Side-chain swaps in a nanobody against the phage-derived Gp49-like protein DUF891

Target sequence: MARWAVVVEENMANGIWSPRVLAEIEGTREDAVAELKRIVPDFTPTHPMTAKQRTLYRDGDRYLLVSRGAMHTYHCVFRVWEMLWDSKRPEVQAGRLGEDA

Starting nanobody (VHH) sequence: QVQLVESGGGLVQTGGSLRLSCAASGRTNYIQIMGWFRQAPGKEREFVSSILSFGGEPFYANSVKGRFTISRDNAKNTVYLQMNSLKAEDTAVYYCAASEVYSSRYYKEERYDYWGQGTQVTVSS

The two are predicted to dock like this:
Amino acid sequence: MARWAVVVEENMANGIWSPRVLAEIEGTREDAVAELKRIVPDFTPTHPMTAKQRTLYRDGDRYLLVSRGAMHTYHCVFRVWEMLWDSKRPEVQAGRLGEDA
Amino acid sequence: QVQLVESGGGLVQTGGSLRLSCAASGRTNYIQIMGWFRQAPGKEREFVSSILSFGGEPFYANSVKGRFTISRDNAKNTVYLQMNSLKAEDTAVYYCAASEVYSSRYYKEERYDYWGQGTQVTVSS
Repeated sequence: MARWAVVVEENMANGIWSPRVLAEIEGTREDAVAELKRIVPDFTPTHPMTAKQRTLYRDGDRYLLVSRGAMHTYHCVFRVWEMLWDSKRPEVQAGRLGEDA
Repeated sequence: QVQLVESGGGLVQTGGSLRLSCAASGRTNYIQIMGWFRQAPGKEREFVSSILSFGGEPFYANSVKGRFTISRDNAKNTVYLQMNSLKAEDTAVYYCAASEVYSSRYYKEERYDYWGQGTQVTVSS
């Protein structure tokens, strides 16, 4: 089966965008999108520590969470990515799906 | 970096109950899944239960379903394992484990990056 990552990209306090894998899903893209939809409502951004307002937007299978703090506004973008290979699991990228050993 | 500390192990009679706790500290806001594995003498470490940080139904090994309940307190970054109707077969060292990435293969120990020191549970028959 194909493998998918649910990824969040957050802007950090220093202005740099930092991506982070939240989940790895074996299956279809639709399975990964379903997992994304489950994660987003409960996600707590790294910043701000105390939000004054949060607003969630959806664009197809992608989500944008805007969090307004006292001094800055922060953004989290959520989407899925297909995993093409993994150096610790080299058997995955040869068209194999999941773990079959 | 995340540190996990288990507590609540001990000696209990068959049919009794114990509650294990696992407190997480450090960069805990990135944790997506926490759970429990156990290792009996002479056996490989096996999955017991795990729970997602973002909701959903907990996961259980078949051997503990209906007897064990996992729960979490996000404010305390603590996961609990309530073990009821204990059997001699439940005797093991119980390890807390955590990962910053949820995997659909949550029962595999290699999917967990952080481990506690273990706590002994002994069920006397």

The site centers on a strand of the target, R20 to E26, with a helix carrying E35, R38 and I39 nearby. The binder's CDR3 pairs with the strand backbone to backbone, CDR1 rests on target R20 and L22, and CDR2 reaches the helix. Numbering runs sequentially along each chain and follows no antibody scheme.

All structures and binding outcomes here are computed predictions, not assay results. Each round makes one swap in the working design, the best binder so far.

Round 1. With R105→P in place, the binder is predicted to underperform the working design. Binder R105 in CDR3 forms a salt bridge with target E26, despite lying near the like-charged target R3. The variant has no reliable pose, but proline cannot supply that charge and may also strain the loop.

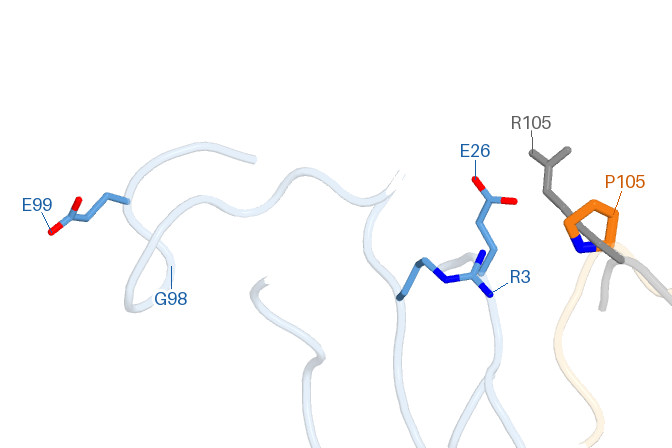
R105→P near target R3 and E26, with the old side chain in gray, the new one in orange and target residues in blue. Throughout, dashed lines are the polar contacts of just the one model drawn; the description keeps to bonds found in a majority of the models.

Round 2. The predicted effect of E110→K on binding is roughly neutral. Binder E110 in CDR3 has no lasting contact with the target, which may be why reversing its charge matters little. The variant's placement is uncertain, and the swap is not kept.

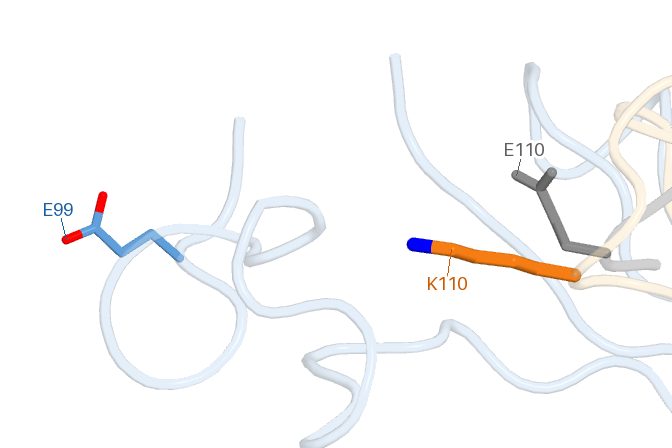
E110→K, shown with target E99.

Round 3. I'd call V101→S a predicted loser for binding the target. Binder V101 in CDR3 nestles against target V21 and A23. The serine variant cannot be placed with confidence, but a small polar group is probably a poor partner for this nonpolar patch.

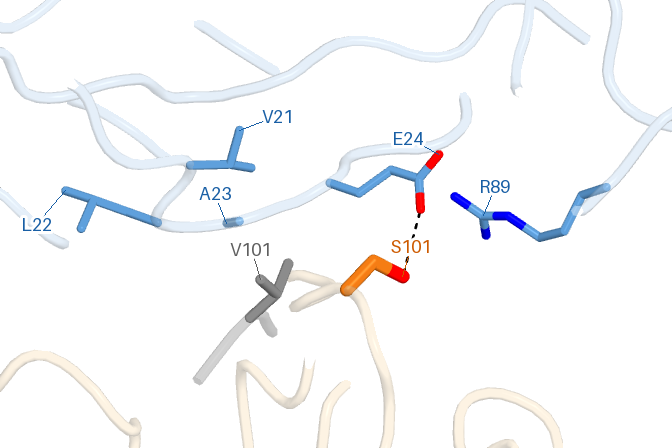
V101→S beside target V21, L22 and A23.

Round 4. Q32→Y, compared with the working design, produces looser modelled binding. Binder Q32 in CDR1 leans on target L22. A rigid ring may fit there less easily than flexible glutamine, though there is no dependable pose to confirm it.

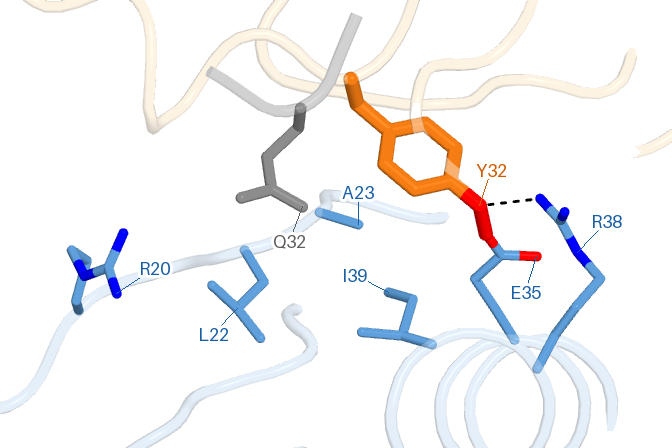
Q32→Y among target residues including R20, L22 and A23.

Round 5. R105→K, placed in the working design, leaves predicted binding about where it was. Lysine keeps the positive charge that arginine offers target E26. Its own contacts are unresolved, but the contrast with proline suggests that a flexible cation suits this position. R105 stays.

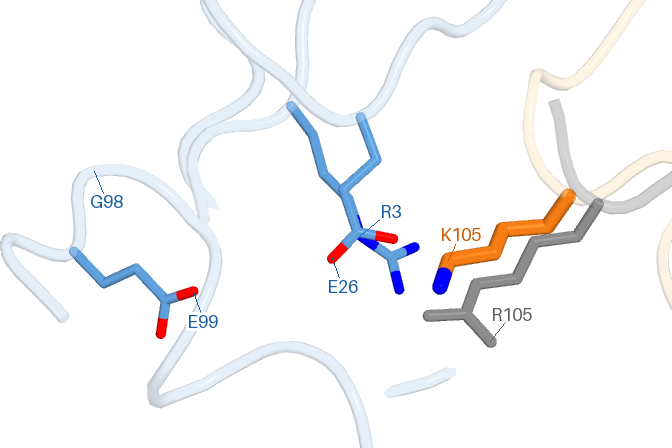
R105→K near target R3 and E26.

Round 6. The F54→G swap enhances predicted affinity for the target. Binder F54 in CDR2 lies against target I39, whereas G54 makes a backbone hydrogen bond to target R38. Removing the ring may let the loop settle more comfortably against the helix. G54 joins the working design.

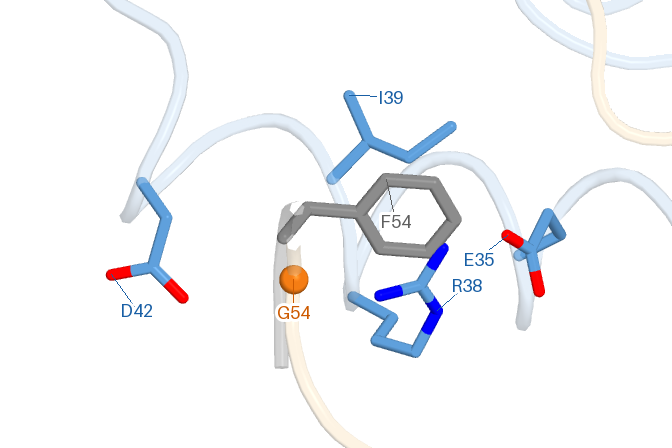
F54→G beside target E35, R38, I39 and D42.

Round 7. With S103→T in place, the binder is expected to bind less well than the working design. Binder S103 only grazes target E24, and the variant's position is unclear, so contacts do not explain the drop. Threonine's branch might disturb this stretch of CDR3.

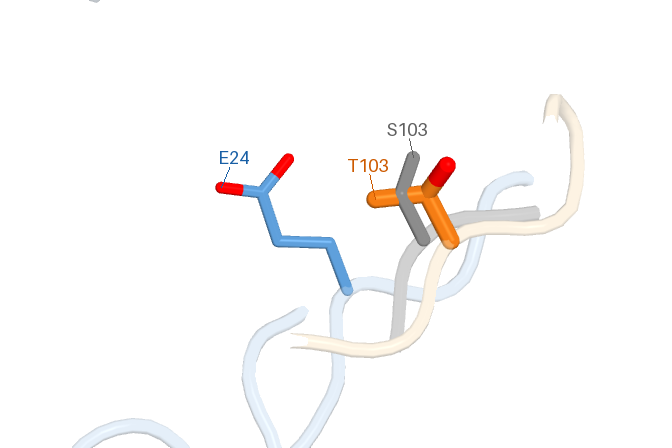
S103→T next to target E24.

Round 8. The computed effect of L52→Y on binding is a large reduction. Binder L52 in CDR2 just brushes target R38, so there is little contact to lose. No trustworthy pose emerges, and crowding by the larger ring is only a guess.

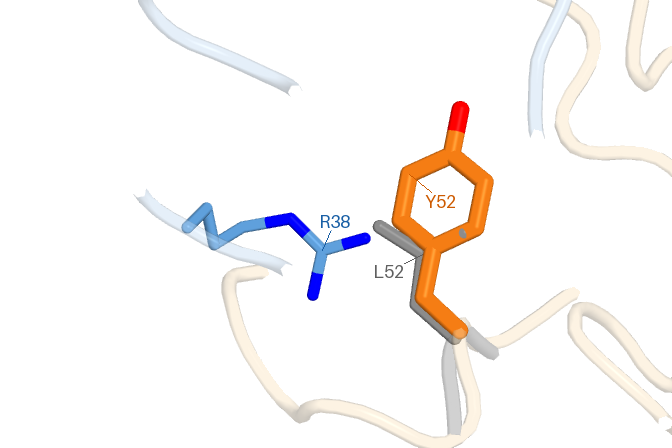
L52→Y near target R38, with the variant laid onto the earlier design's pose.

Round 9. I'd expect Y102→H to be a loser for binding. Binder Y102 in CDR3 makes backbone hydrogen bonds with the backbone of target L22 and E24, and sits against target A23, I25 and E35. The variant is not placed reliably, but a smaller, more polar ring probably covers that surface less well.

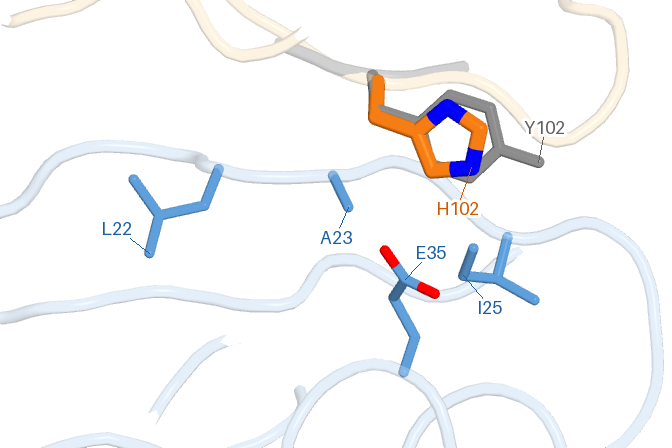
Y102→H among target L22, A23, I25 and E35.

Round 10. Y102→Q produces far looser predicted binding than the working design, again without a settled pose. Glutamine could in principle keep tyrosine's backbone bonds, but it has no ring to lay over target A23 and I25. The order of tyrosine, then histidine, then glutamine suggests that a broad aromatic face matters.

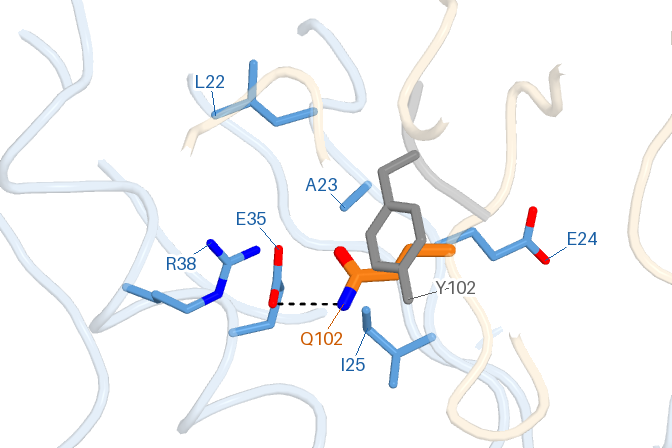
Y102→Q among target residues including A23, I25, E35 and R38.

Round 11. Y30→E shifts modelled binding sharply for the worse. In the working design, binder Y30 in CDR1 contacts target R20 and T46 and hydrogen-bonds to T46. The variant's contacts are unknown, but any attraction between glutamate and target R20 seems not to make up for the lost ring.

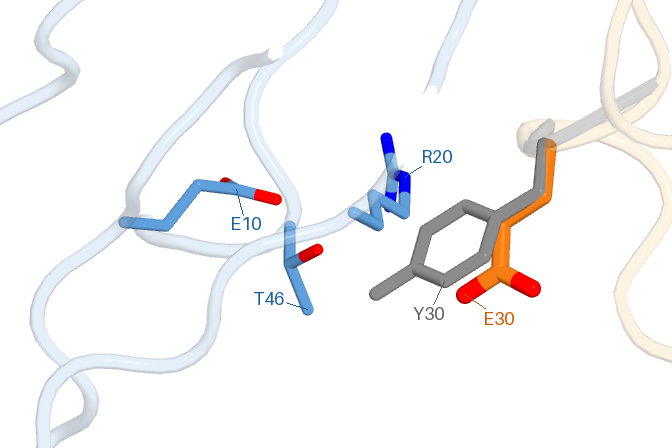
Y30→E near target E10, R20 and T46, with the variant laid onto the earlier design's pose.

Round 12. The S104→A swap greatly reduces predicted affinity. Binder S104 in CDR3 pairs its backbone with that of target E24 and also hydrogen-bonds to the backbone of target E26. No firm pose is found for alanine, but its missing hydroxyl suggests that the bond to E26 is important.

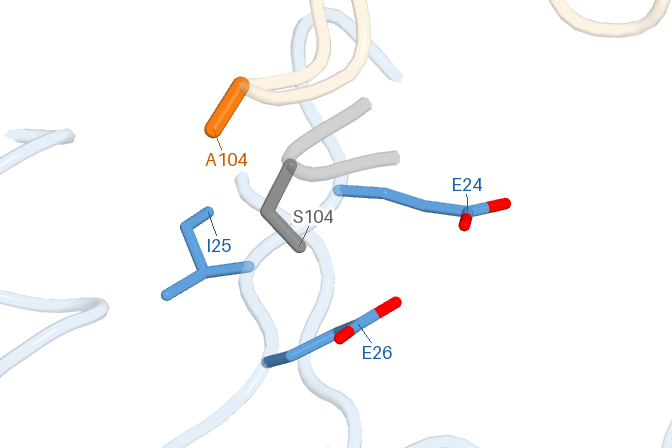
S104→A along target E24, I25 and E26.

Round 13. With R111→Q in place, the binder is predicted to fall short of the working design. Binder R111 in CDR3 forms a salt bridge with target E24 and touches target R89, while lying close to the positive charges of both R89 and target R3. The variant's pose is doubtful, but losing the bridge seems to cost more than easing the repulsion gains.

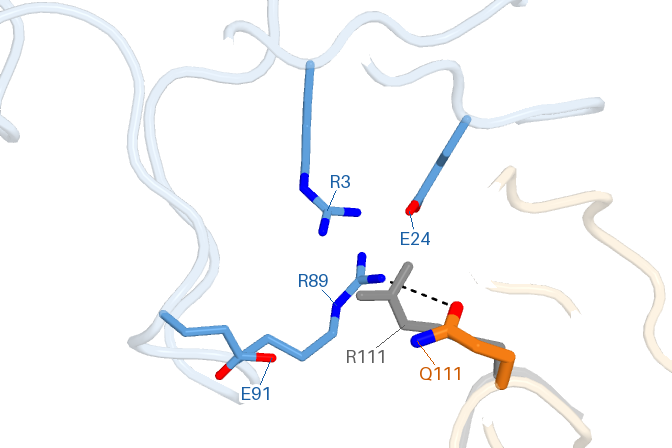
R111→Q among target R3, E24, R89 and E91.

Round 14. The predicted effect of R105→P, now tried with G54 present, is a large reduction in binding. Once more the variant has no convincing placement. As in round 1, the likely causes are the lost salt bridge to target E26, a constrained backbone, or both.

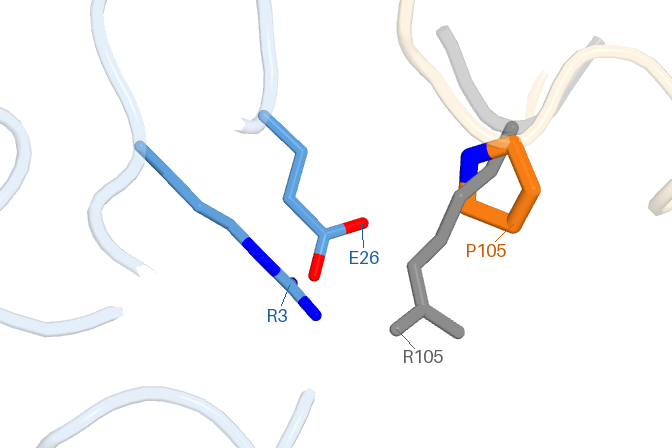
R105→P near target R3 and E26, with the variant laid onto the earlier design's pose.

Round 15. I'd call S104→N a big predicted winner for binding. Asparagine keeps serine's hydrogen bonds to the backbone of target E24 and E26 and adds contact with target I25. Next door, binder R105 now rests against target E26 and is no longer close to target R3. The gain plausibly comes from both the added contact and this better-seated arginine. N104 is carried forward.

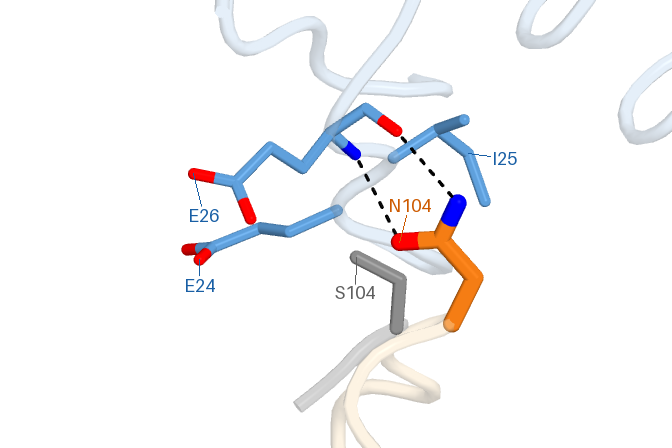
S104→N along target E24, I25 and E26.

Round 16. N104→T produces looser computed binding than the working design. Threonine makes the same kinds of contact with target E24, I25 and E26, but binder R105 loses its close fit against E26. Hydrogen bonding and touching I25 therefore seem to be only part of asparagine's advantage, and its effect on its neighbor may be the rest. N104 stays.

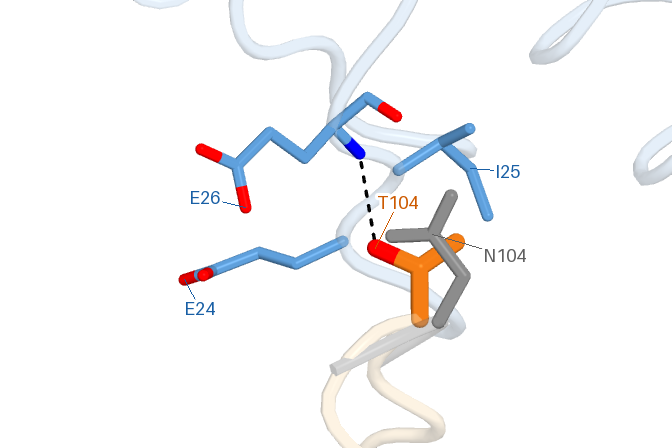
N104→T along target E24, I25 and E26.

Round 17. E57→R, placed in the working design, shifts predicted binding favorably. Binder E57 in CDR2 has no consistent target contact, while R57 forms a salt bridge with target E35 on the helix. That attraction appears to outweigh the nearby positive charge of target R38. R57 is kept.

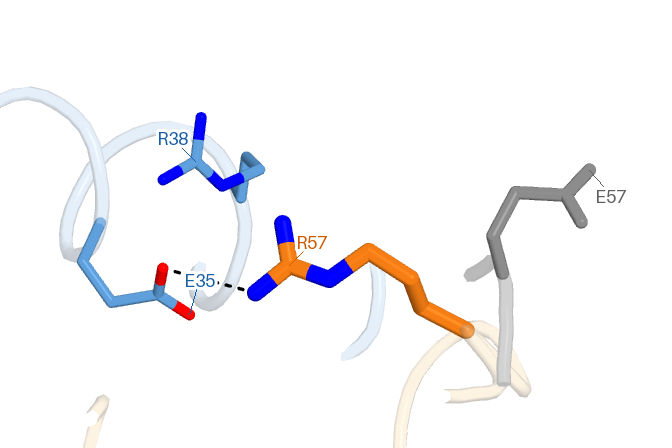
E57→R beside target E35 and R38.

The best design overall carries F54→G/S104→N/E57→R. It is predicted to bind far better than the starting nanobody, and its interface is modelled with confidence.

Final sequence: QVQLVESGGGLVQTGGSLRLSCAASGRTNYIQIMGWFRQAPGKEREFVSSILSGGGRPFYANSVKGRFTISRDNAKNTVYLQMNSLKAEDTAVYYCAASEVYSNRYYKEERYDYWGQGTQVTVSS

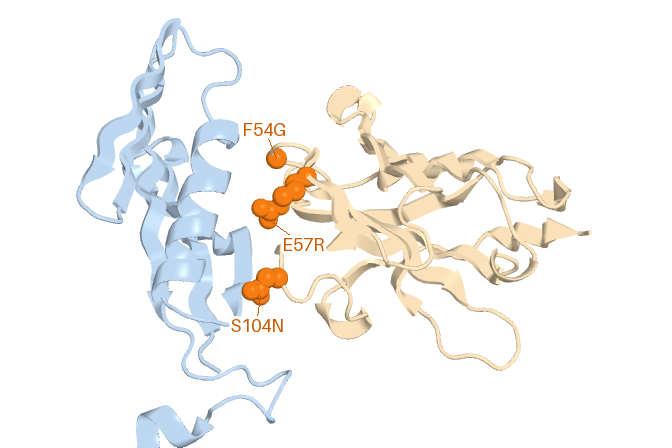
The final complex, with the target in pale blue, the binder in pale orange and the side chains that differ from the start as orange spheres.

For this target, the predictions favor a CDR3 that pairs with the strand from target L22 to E26. Along it, they favor nonpolar valine at binder 101 against target V21 and A23, tyrosine at 102 over target A23 and I25, and serine over threonine at 103. Binder 104 does best with a side chain that can hydrogen-bond to the backbone of target E26, and asparagine leads those tried.

Around that core, they favor positive charges facing the target's glutamates: binder R105 at E26, where lysine does about as well, R111 at E24 and, in the final model, E26, and R57 at E35. In CDR1, binder Y30 on target R20 and Q32 on target L22 are worth keeping. In CDR2, glycine is preferred to phenylalanine at binder 54, although its bond to target R38 is not evident in the final model.

The binder changes to avoid, by these predictions, are tyrosine at 32 or 52, proline at 105, alanine at 104, glutamine at 111, and smaller, more polar replacements for Y30, V101 or Y102.